# Editing an antibody Fv against a Saccharibacteria DUF4258 protein

The target, a DUF4258 domain-containing protein from unclassified Candidatus Saccharibacteria: MKIVFSDHAAAQLKNRPRIKREMVLAAINAPDAATASYRNRTLYRKQFDGETLEVVTTTEDDKIIVVTEYFLEQT

The starting Fv: VH: EVQLVQSGAEVKKPGESLRISCKGSGYTSPAYIIEWVRQMPGKGLEWMGDIDNDNGEINYSPSFQGHVTISADKSISTAYLQWSSLKASDTAMYYCARFPIPASYQKYYWGQGTLVTVSS VL: DIVMTQTPLSLPVTPGEPASISCKSSQSLLNSGVNVSGLTWYLQKPGQSPQLLIYWASDRYSGVPDRFSGSGSGTDFTLKISRVEAEDVGVYYCQNQFSDWGTFGQGTKLEIK

Predicted complex (target, then binder):
């Protein structure tokens, strides 16, 4: 399955230097958890150094489109 | 917790403009959707449209497209529903709702409703 | 556009008895990536805002009693109440959260007979 970054997601990587492209790919390929979200999106979560990265994706044809990515805030 | 507080009830005349608001607090994720729902007196829930808080994308129900404007101000966590010219048939309760982020963080919340009464 | 059809529209129930509400969508709500369906159930009690009961077809929201359960996948969904209590009175709605257009079912009014 090919993974493609949306323009929004690519721009956010530049604005969020703590998030590396390889971390996003790792979260999609080997998530700690995955769940569905609004508008047929899929959310992948993976821990990095005690923080949870969440990657929001959608599927188009046979590609996974990265919509956005961010670290979850602690509760 | 996440709280959605809507602006107060409105009594208006046909042809007047109106903007109602839905303010959120208790932020748990940067990616969420605020939707607007109409409930006419004695009737069911009708989805009017929504706005994606992260990318600003707006969707309208075909029944409401061109009749209302959905917008948001991210800096104050507020979504808006606006009419340029109200009709008597716009008399209804209007709810906003914040839609789910993943289960471990999900705080589903509805606003308390804003009653809009449009009469001559 | 996805049409959501609820049955029955009126559901009189004797307290302590089970209740079942059906919701059908005109298109599949299945997210094949994680194999869950984007279907949400709400209860609107008289004079109140809607409150969430079930999300993703079967996940019970925090604080919702375990007598409420959701099931189904794709196009056919069911909400069950194992033992109806007086506080369960109100109108139940299903909502599609799969597509860009989050349509509601017509509602099912549950009342004590």

The site centers on target residues A34 to R45, flanked by H8, Y70 and L72. Y38 lies against both antibody chains, while R39 and R41 form salt bridges with H:D50 and H:D52.

H: and L: mark the binder's heavy and light chains, each numbered sequentially, and unprefixed residues are the target's. Every structure and outcome here is predicted by a model, not measured. Each mutant is built on and compared with the reference, the best design so far.

## The rim at L72 and A36

The first mutant is H:Y105S + L:V36L. The tyrosine rests against L72, and the valine grazes A36. The pair is predicted to leave the binder about as sticky as before, so the reference stays. The serine has no lasting contact, while the leucine settles onto A36. Either the L72 contact matters little here or small gains offset its loss.

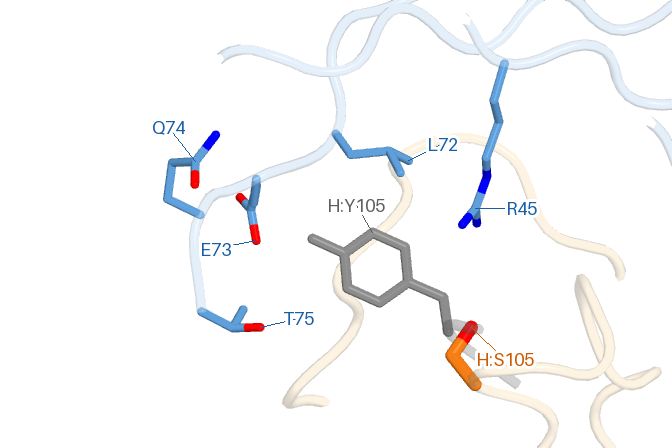
H:Y105S near R45, L72 and E73, with the old side chain in gray, the new one in orange and target residues in blue. These views use one predicted model apiece and draw its polar contacts as dashes; only those that persist from model to model count as bonds in the text.

Next is H:E57Y + L:N31L + L:V34T. The glutamate brushes R39, and the valine covers A34 to A36. The asparagine sits on A36 and hydrogen-bonds to T42 and the R41 backbone. The change decreases predicted affinity and is dropped. No reliable pose emerges. Leucine cannot make the asparagine's side-chain hydrogen bonds, which is one plausible cause among the three edits.

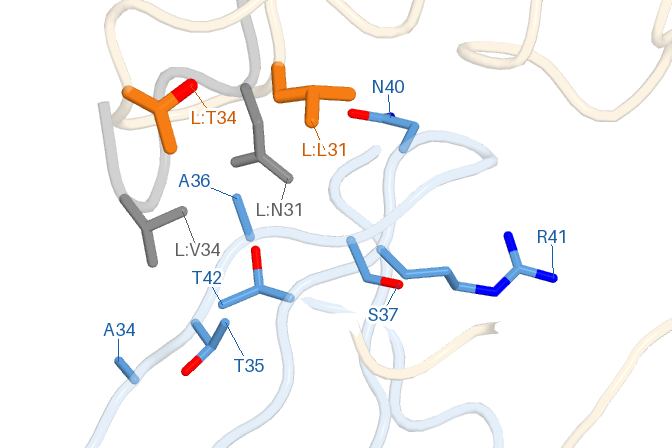
L:N31L and L:V34T beside A34 to S37 and N40 to T42.

H:E35Q + L:V34P alters a hydrogen-bond partner of Y38 and that same valine. The modelled association seems to hold, and the reference is unchanged. The glutamine loses hold of Y38, while proline lies against T35, A36 and T42. L:N31 gives up its T42 bond and L:S32 picks up N40, so this edge appears able to trade contacts.

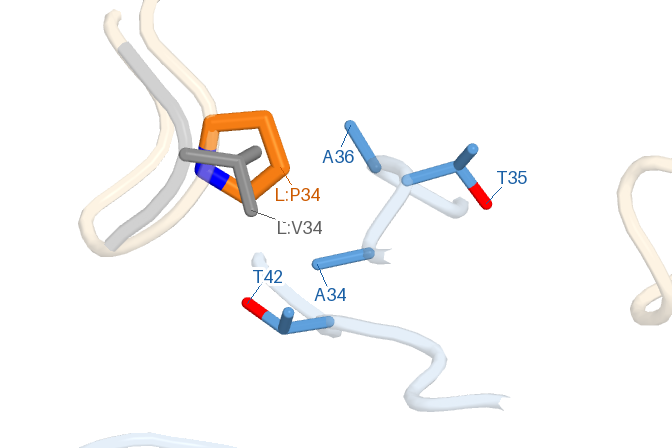
L:V34P against A34, T35, A36 and T42.

## Around Y38

H:F99R + L:Q97R + L:G102Y replaces three neighbors of Y38. The phenylalanine and glutamine press against it, the glutamine also bonds backbone to backbone with R39, and the glycine just reaches Y38. With these edits the complex is expected to be less stable, and they are discarded. The binder cannot be placed with confidence. Crowding is a likely problem, as is adding two positive charges near R39.

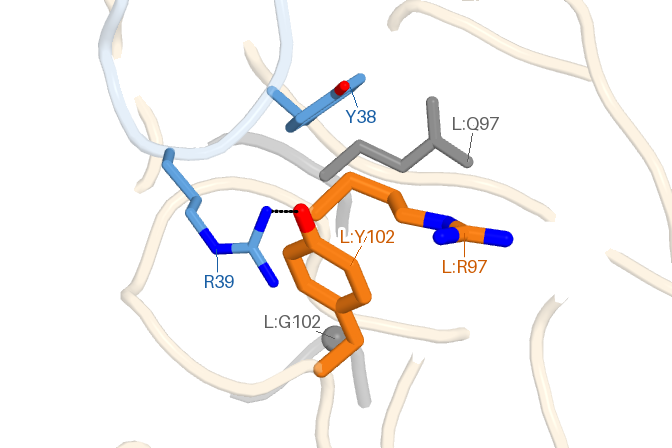
L:Q97R and L:G102Y beside Y38 and R39.

In H:F99Y + H:P102L, the phenylalanine starts on Y38 and the proline on T35 and L43. The mutant matches the reference in the prediction and is not adopted. The new tyrosine has no consistent contact, the leucine lies on Y70 and L72, and H:Y105 bonds to the A36 backbone. CDR-H3 seems to exchange contacts without net gain.

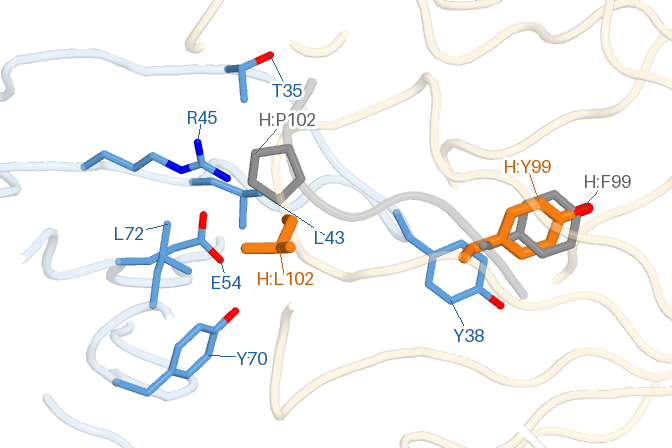
H:P102L and H:F99Y with Y38, L43, Y70 and L72 among the nearby target residues.

H:F99L + L:G33K changes that phenylalanine again, along with a glycine that has no regular target contact. The pair renders the binder stickier in the model and becomes the reference. Leucine keeps the Y38 contact, and lysine lightly touches M1, T42, Y44 and T59. L:F98 gains a backbone bond to R39. A smaller hydrophobe may let Y38 seat better, though the lysine could also be responsible.

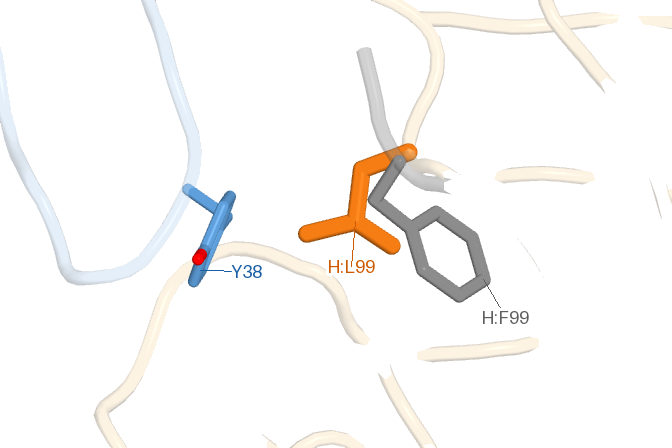
H:F99L next to Y38.

H:L99G + L:N31A strips away the leucine on Y38 and the asparagine that bonds to R41 and T42. Computed affinity decreases, so the reference stands. There is no trustworthy pose to inspect. Losing either the hydrophobic support or the polar anchor could explain the result.

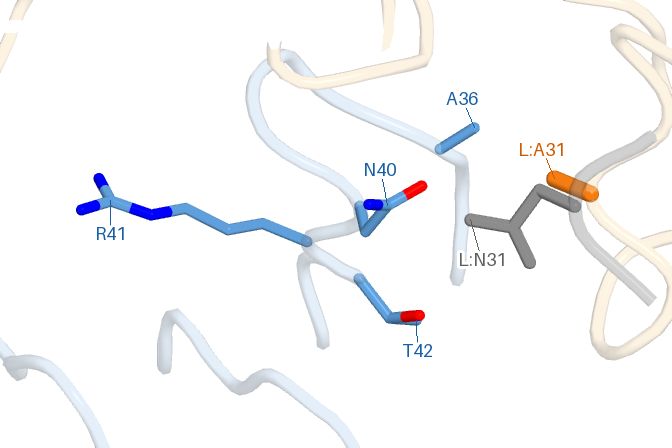
L:N31A near A36, N40, R41 and T42.

H:I33L + H:I101Y swaps one isoleucine lying on Y38 and R39 and another lying on L43. The predicted association seems to improve, and both edits carry forward. Leucine preserves the first set of contacts. Tyrosine reaches Y38 and V56 and hydrogen-bonds to R41, while H:D50 adds a bond to R39 involving the backbone. A large ring with a polar tip plausibly suits this mixed surface, although neither edit is tested alone.

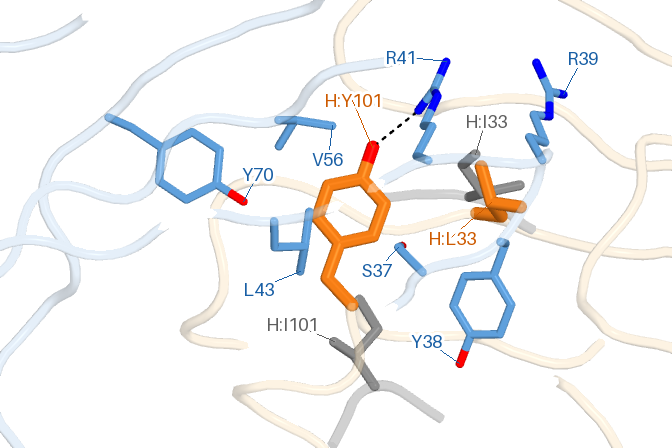
H:I101Y and H:I33L near Y38, R39, R41 and V56, with the old binder laid onto the new pose.

## Y70, R45 and the R39–N40 loop

In H:A31L + H:A103S + L:F98L, the first alanine touches Y70 and the second skims L43 and R45. The phenylalanine leans on N40 and makes backbone bonds with R39 and N40. The complex is expected to be about as stable as before, and the set is not kept. H:L31 stays on Y70 as H:P30 leaves it, and the serine bonds to R45 and E54. L:L98 loses the N40 packing but retains both backbone bonds, which evidently need no ring.

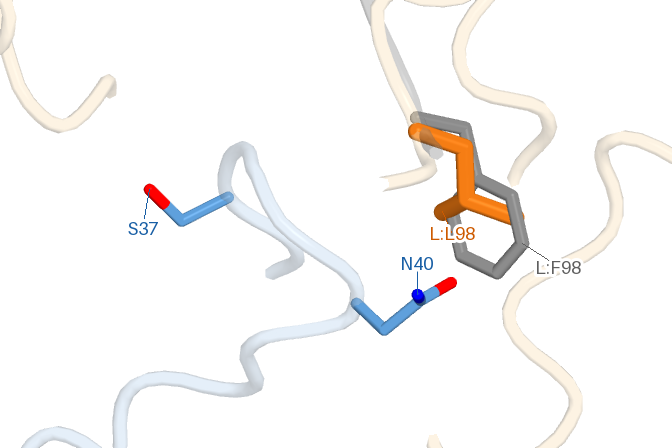
L:F98L beside S37 and N40.

H:A31L + L:F98L + L:D100N repeats two of those edits and neutralizes an aspartate at the fringe of R39. It is predicted to outperform the reference and takes its place. The leucines behave as before, and the asparagine only grazes R39 and N40. H:Y101 trades its R41 bond for a backbone bond with S37. Comparison with the previous mutant points toward L:D100N, but H:A103S is also absent, and the contacts offer no clear explanation.

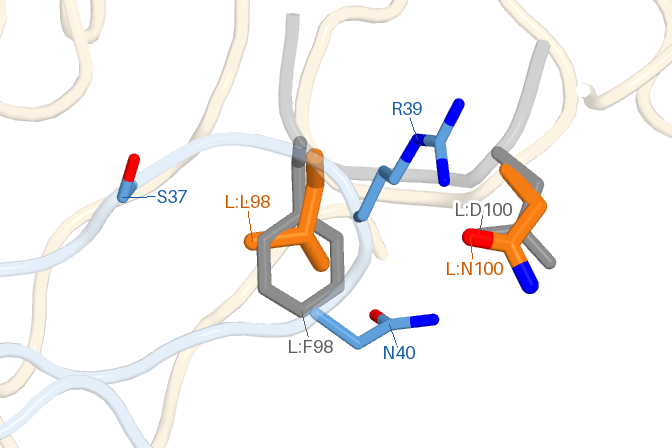
L:F98L and L:D100N near S37, R39 and N40.

H:A103S + H:Y108I changes two residues that, in this reference, only brush Y38. The pair is predicted to make the binder stickier and is carried forward. Serine hydrogen-bonds to R45 and E54, while isoleucine remains peripheral. H:Y101 shifts from Y70 onto Y38, and H:P102 meets Y70. A hydroxyl suits those charged partners, but the same serine appeared earlier without net benefit, so the background or H:Y108I probably matters too.

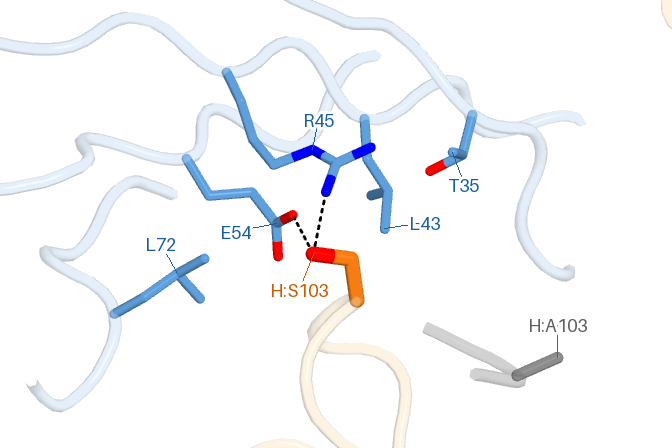
H:A103S near L43, R45 and E54, with the old binder superposed on the new pose.

## The loops and their supporting residues

H:I34L + L:W101P alters two residues with no sustained target contact. The change leaves predicted affinity about the same and is set aside. Neither replacement engages the target. Elsewhere, H:Y27 and H:Y105 bond to E73 and H:D54 to T68, while H:D50 loses a bond to R39, apparently an even exchange.

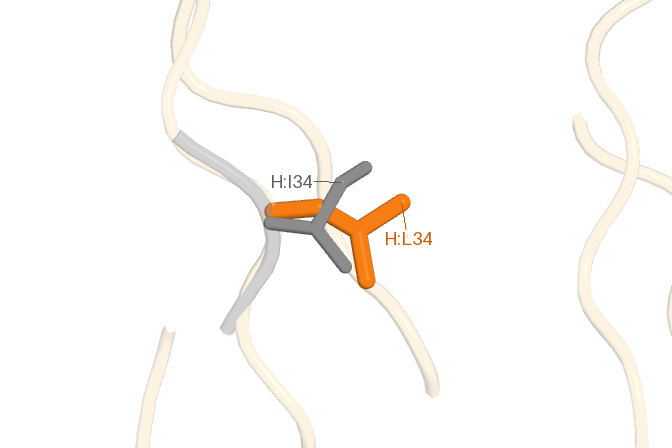
H:I34L, with no target residue close enough to draw.

H:I34L + H:Y105T pairs the same edit with one at the tyrosine, which by now has no steady hold on the target. The modelled association deteriorates sharply, so the reference stays. Neither new residue makes a lasting contact, but H:Y101 comes off Y38. Since H:I34L was just tolerated, suspicion falls on the threonine. Serine was acceptable here in the starting design, so β-branching or the remodelled CDR-H3 may be the issue.

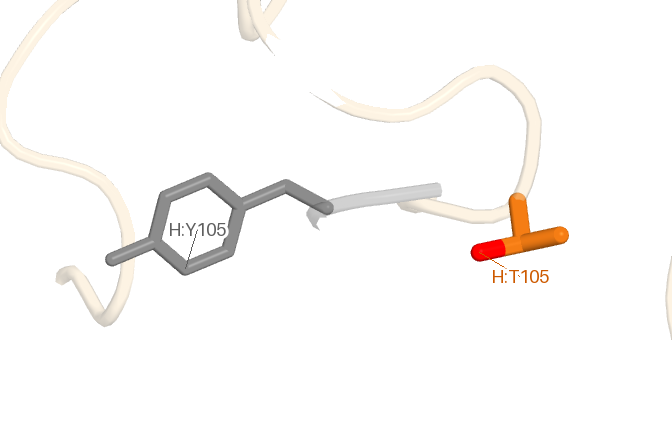
H:Y105T with the old binder laid onto the new pose and no target residue close enough to draw.

L:Q97A + L:L98F shortens the glutamine on Y38 and restores phenylalanine where the backbone pairs with R39 and N40. The complex is expected to be less stable, and the mutant is dropped. Alanine still touches Y38, and the ring regains N40. However, H:L33 leaves Y38, and H:D50 and H:E57 lose backbone-mediated bonds to R39. The light-chain edits may shift how the heavy chain meets these residues.

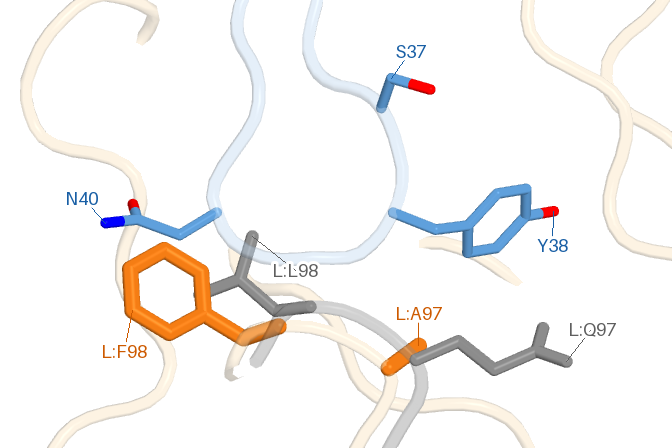
L:L98F and L:Q97A beside S37, Y38 and N40.

H:P30T + H:I34L + L:S32K changes three residues with no persistent contact in the reference. The mutant is computed to underperform it by a wide margin and is discarded. The replacements also stay off the target. H:L31 leaves Y70 and the H:D52–R41 salt bridge breaks, despite new contacts from H:E57 and H:Y101. The proline may have been holding CDR-H1 in shape, though the other edits cannot be excluded.

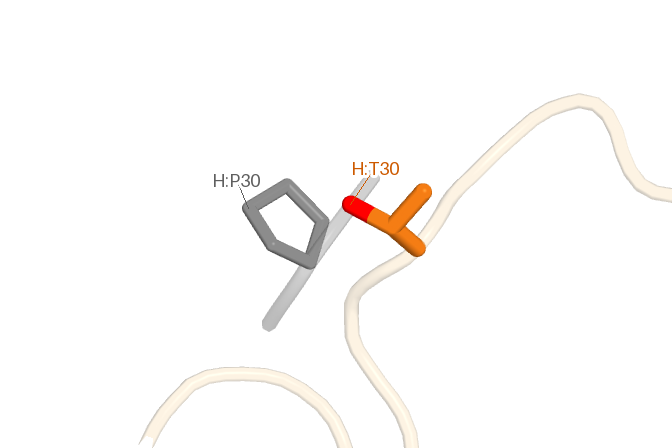
H:P30T, with no target residue within drawing range.

## What this site asks of a binder

The best design overall is the reference reached with H:A103S + H:Y108I. It has a confidently modelled interface and is predicted to bind far better than the starting Fv. It carries H:A31L + H:I33L + H:F99L + H:I101Y + H:A103S + H:Y108I and L:G33K + L:F98L + L:D100N.

Its sequence: VH: EVQLVQSGAEVKKPGESLRISCKGSGYTSPLYLIEWVRQMPGKGLEWMGDIDNDNGEINYSPSFQGHVTISADKSISTAYLQWSSLKASDTAMYYCARLPYPSSYQKIYWGQGTLVTVSS VL: DIVMTQTPLSLPVTPGEPASISCKSSQSLLNSKVNVSGLTWYLQKPGQSPQLLIYWASDRYSGVPDRFSGSGSGTDFTLKISRVEAEDVGVYYCQNQLSNWGTFGQGTKLEIK

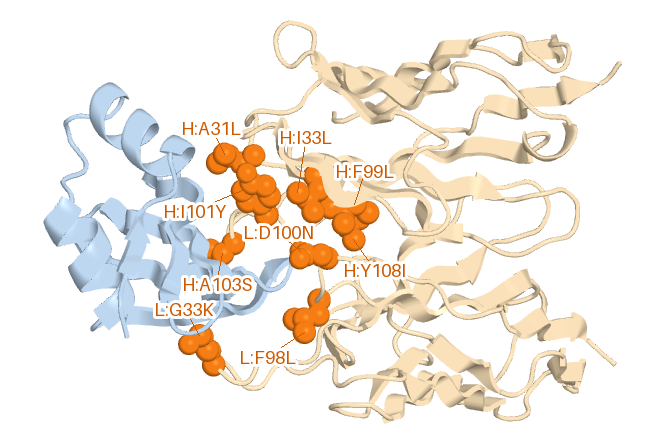
The final complex, with the target in pale blue, the binder in pale orange and side chains that differ from the start as orange spheres.

The predictions favor enclosing Y38 with leucines at H:33 and H:99, tyrosine at H:101 and glutamine at L:97. Nonpolar H:L31 and H:P102 cover Y70, and L:V34 and L:W56 cover the A34 to S37 stretch. The favored polar partners are aspartates at H:50 and H:52 for R39 and R41, serine at H:103 for R45 and E54, and asparagine at L:31 for T42 and the R41 backbone. L:98 holds R39 and N40 through its backbone, and leucine suffices there.

Because the edits came in groups, the warnings apply to combinations. The predictions disfavor sets that crowd Y38 with arginines, trim the side chains around it or replace L:N31. They most strongly disfavor the sets containing H:P30T or H:Y105T, so a loop residue that makes no target contact is not necessarily free to change.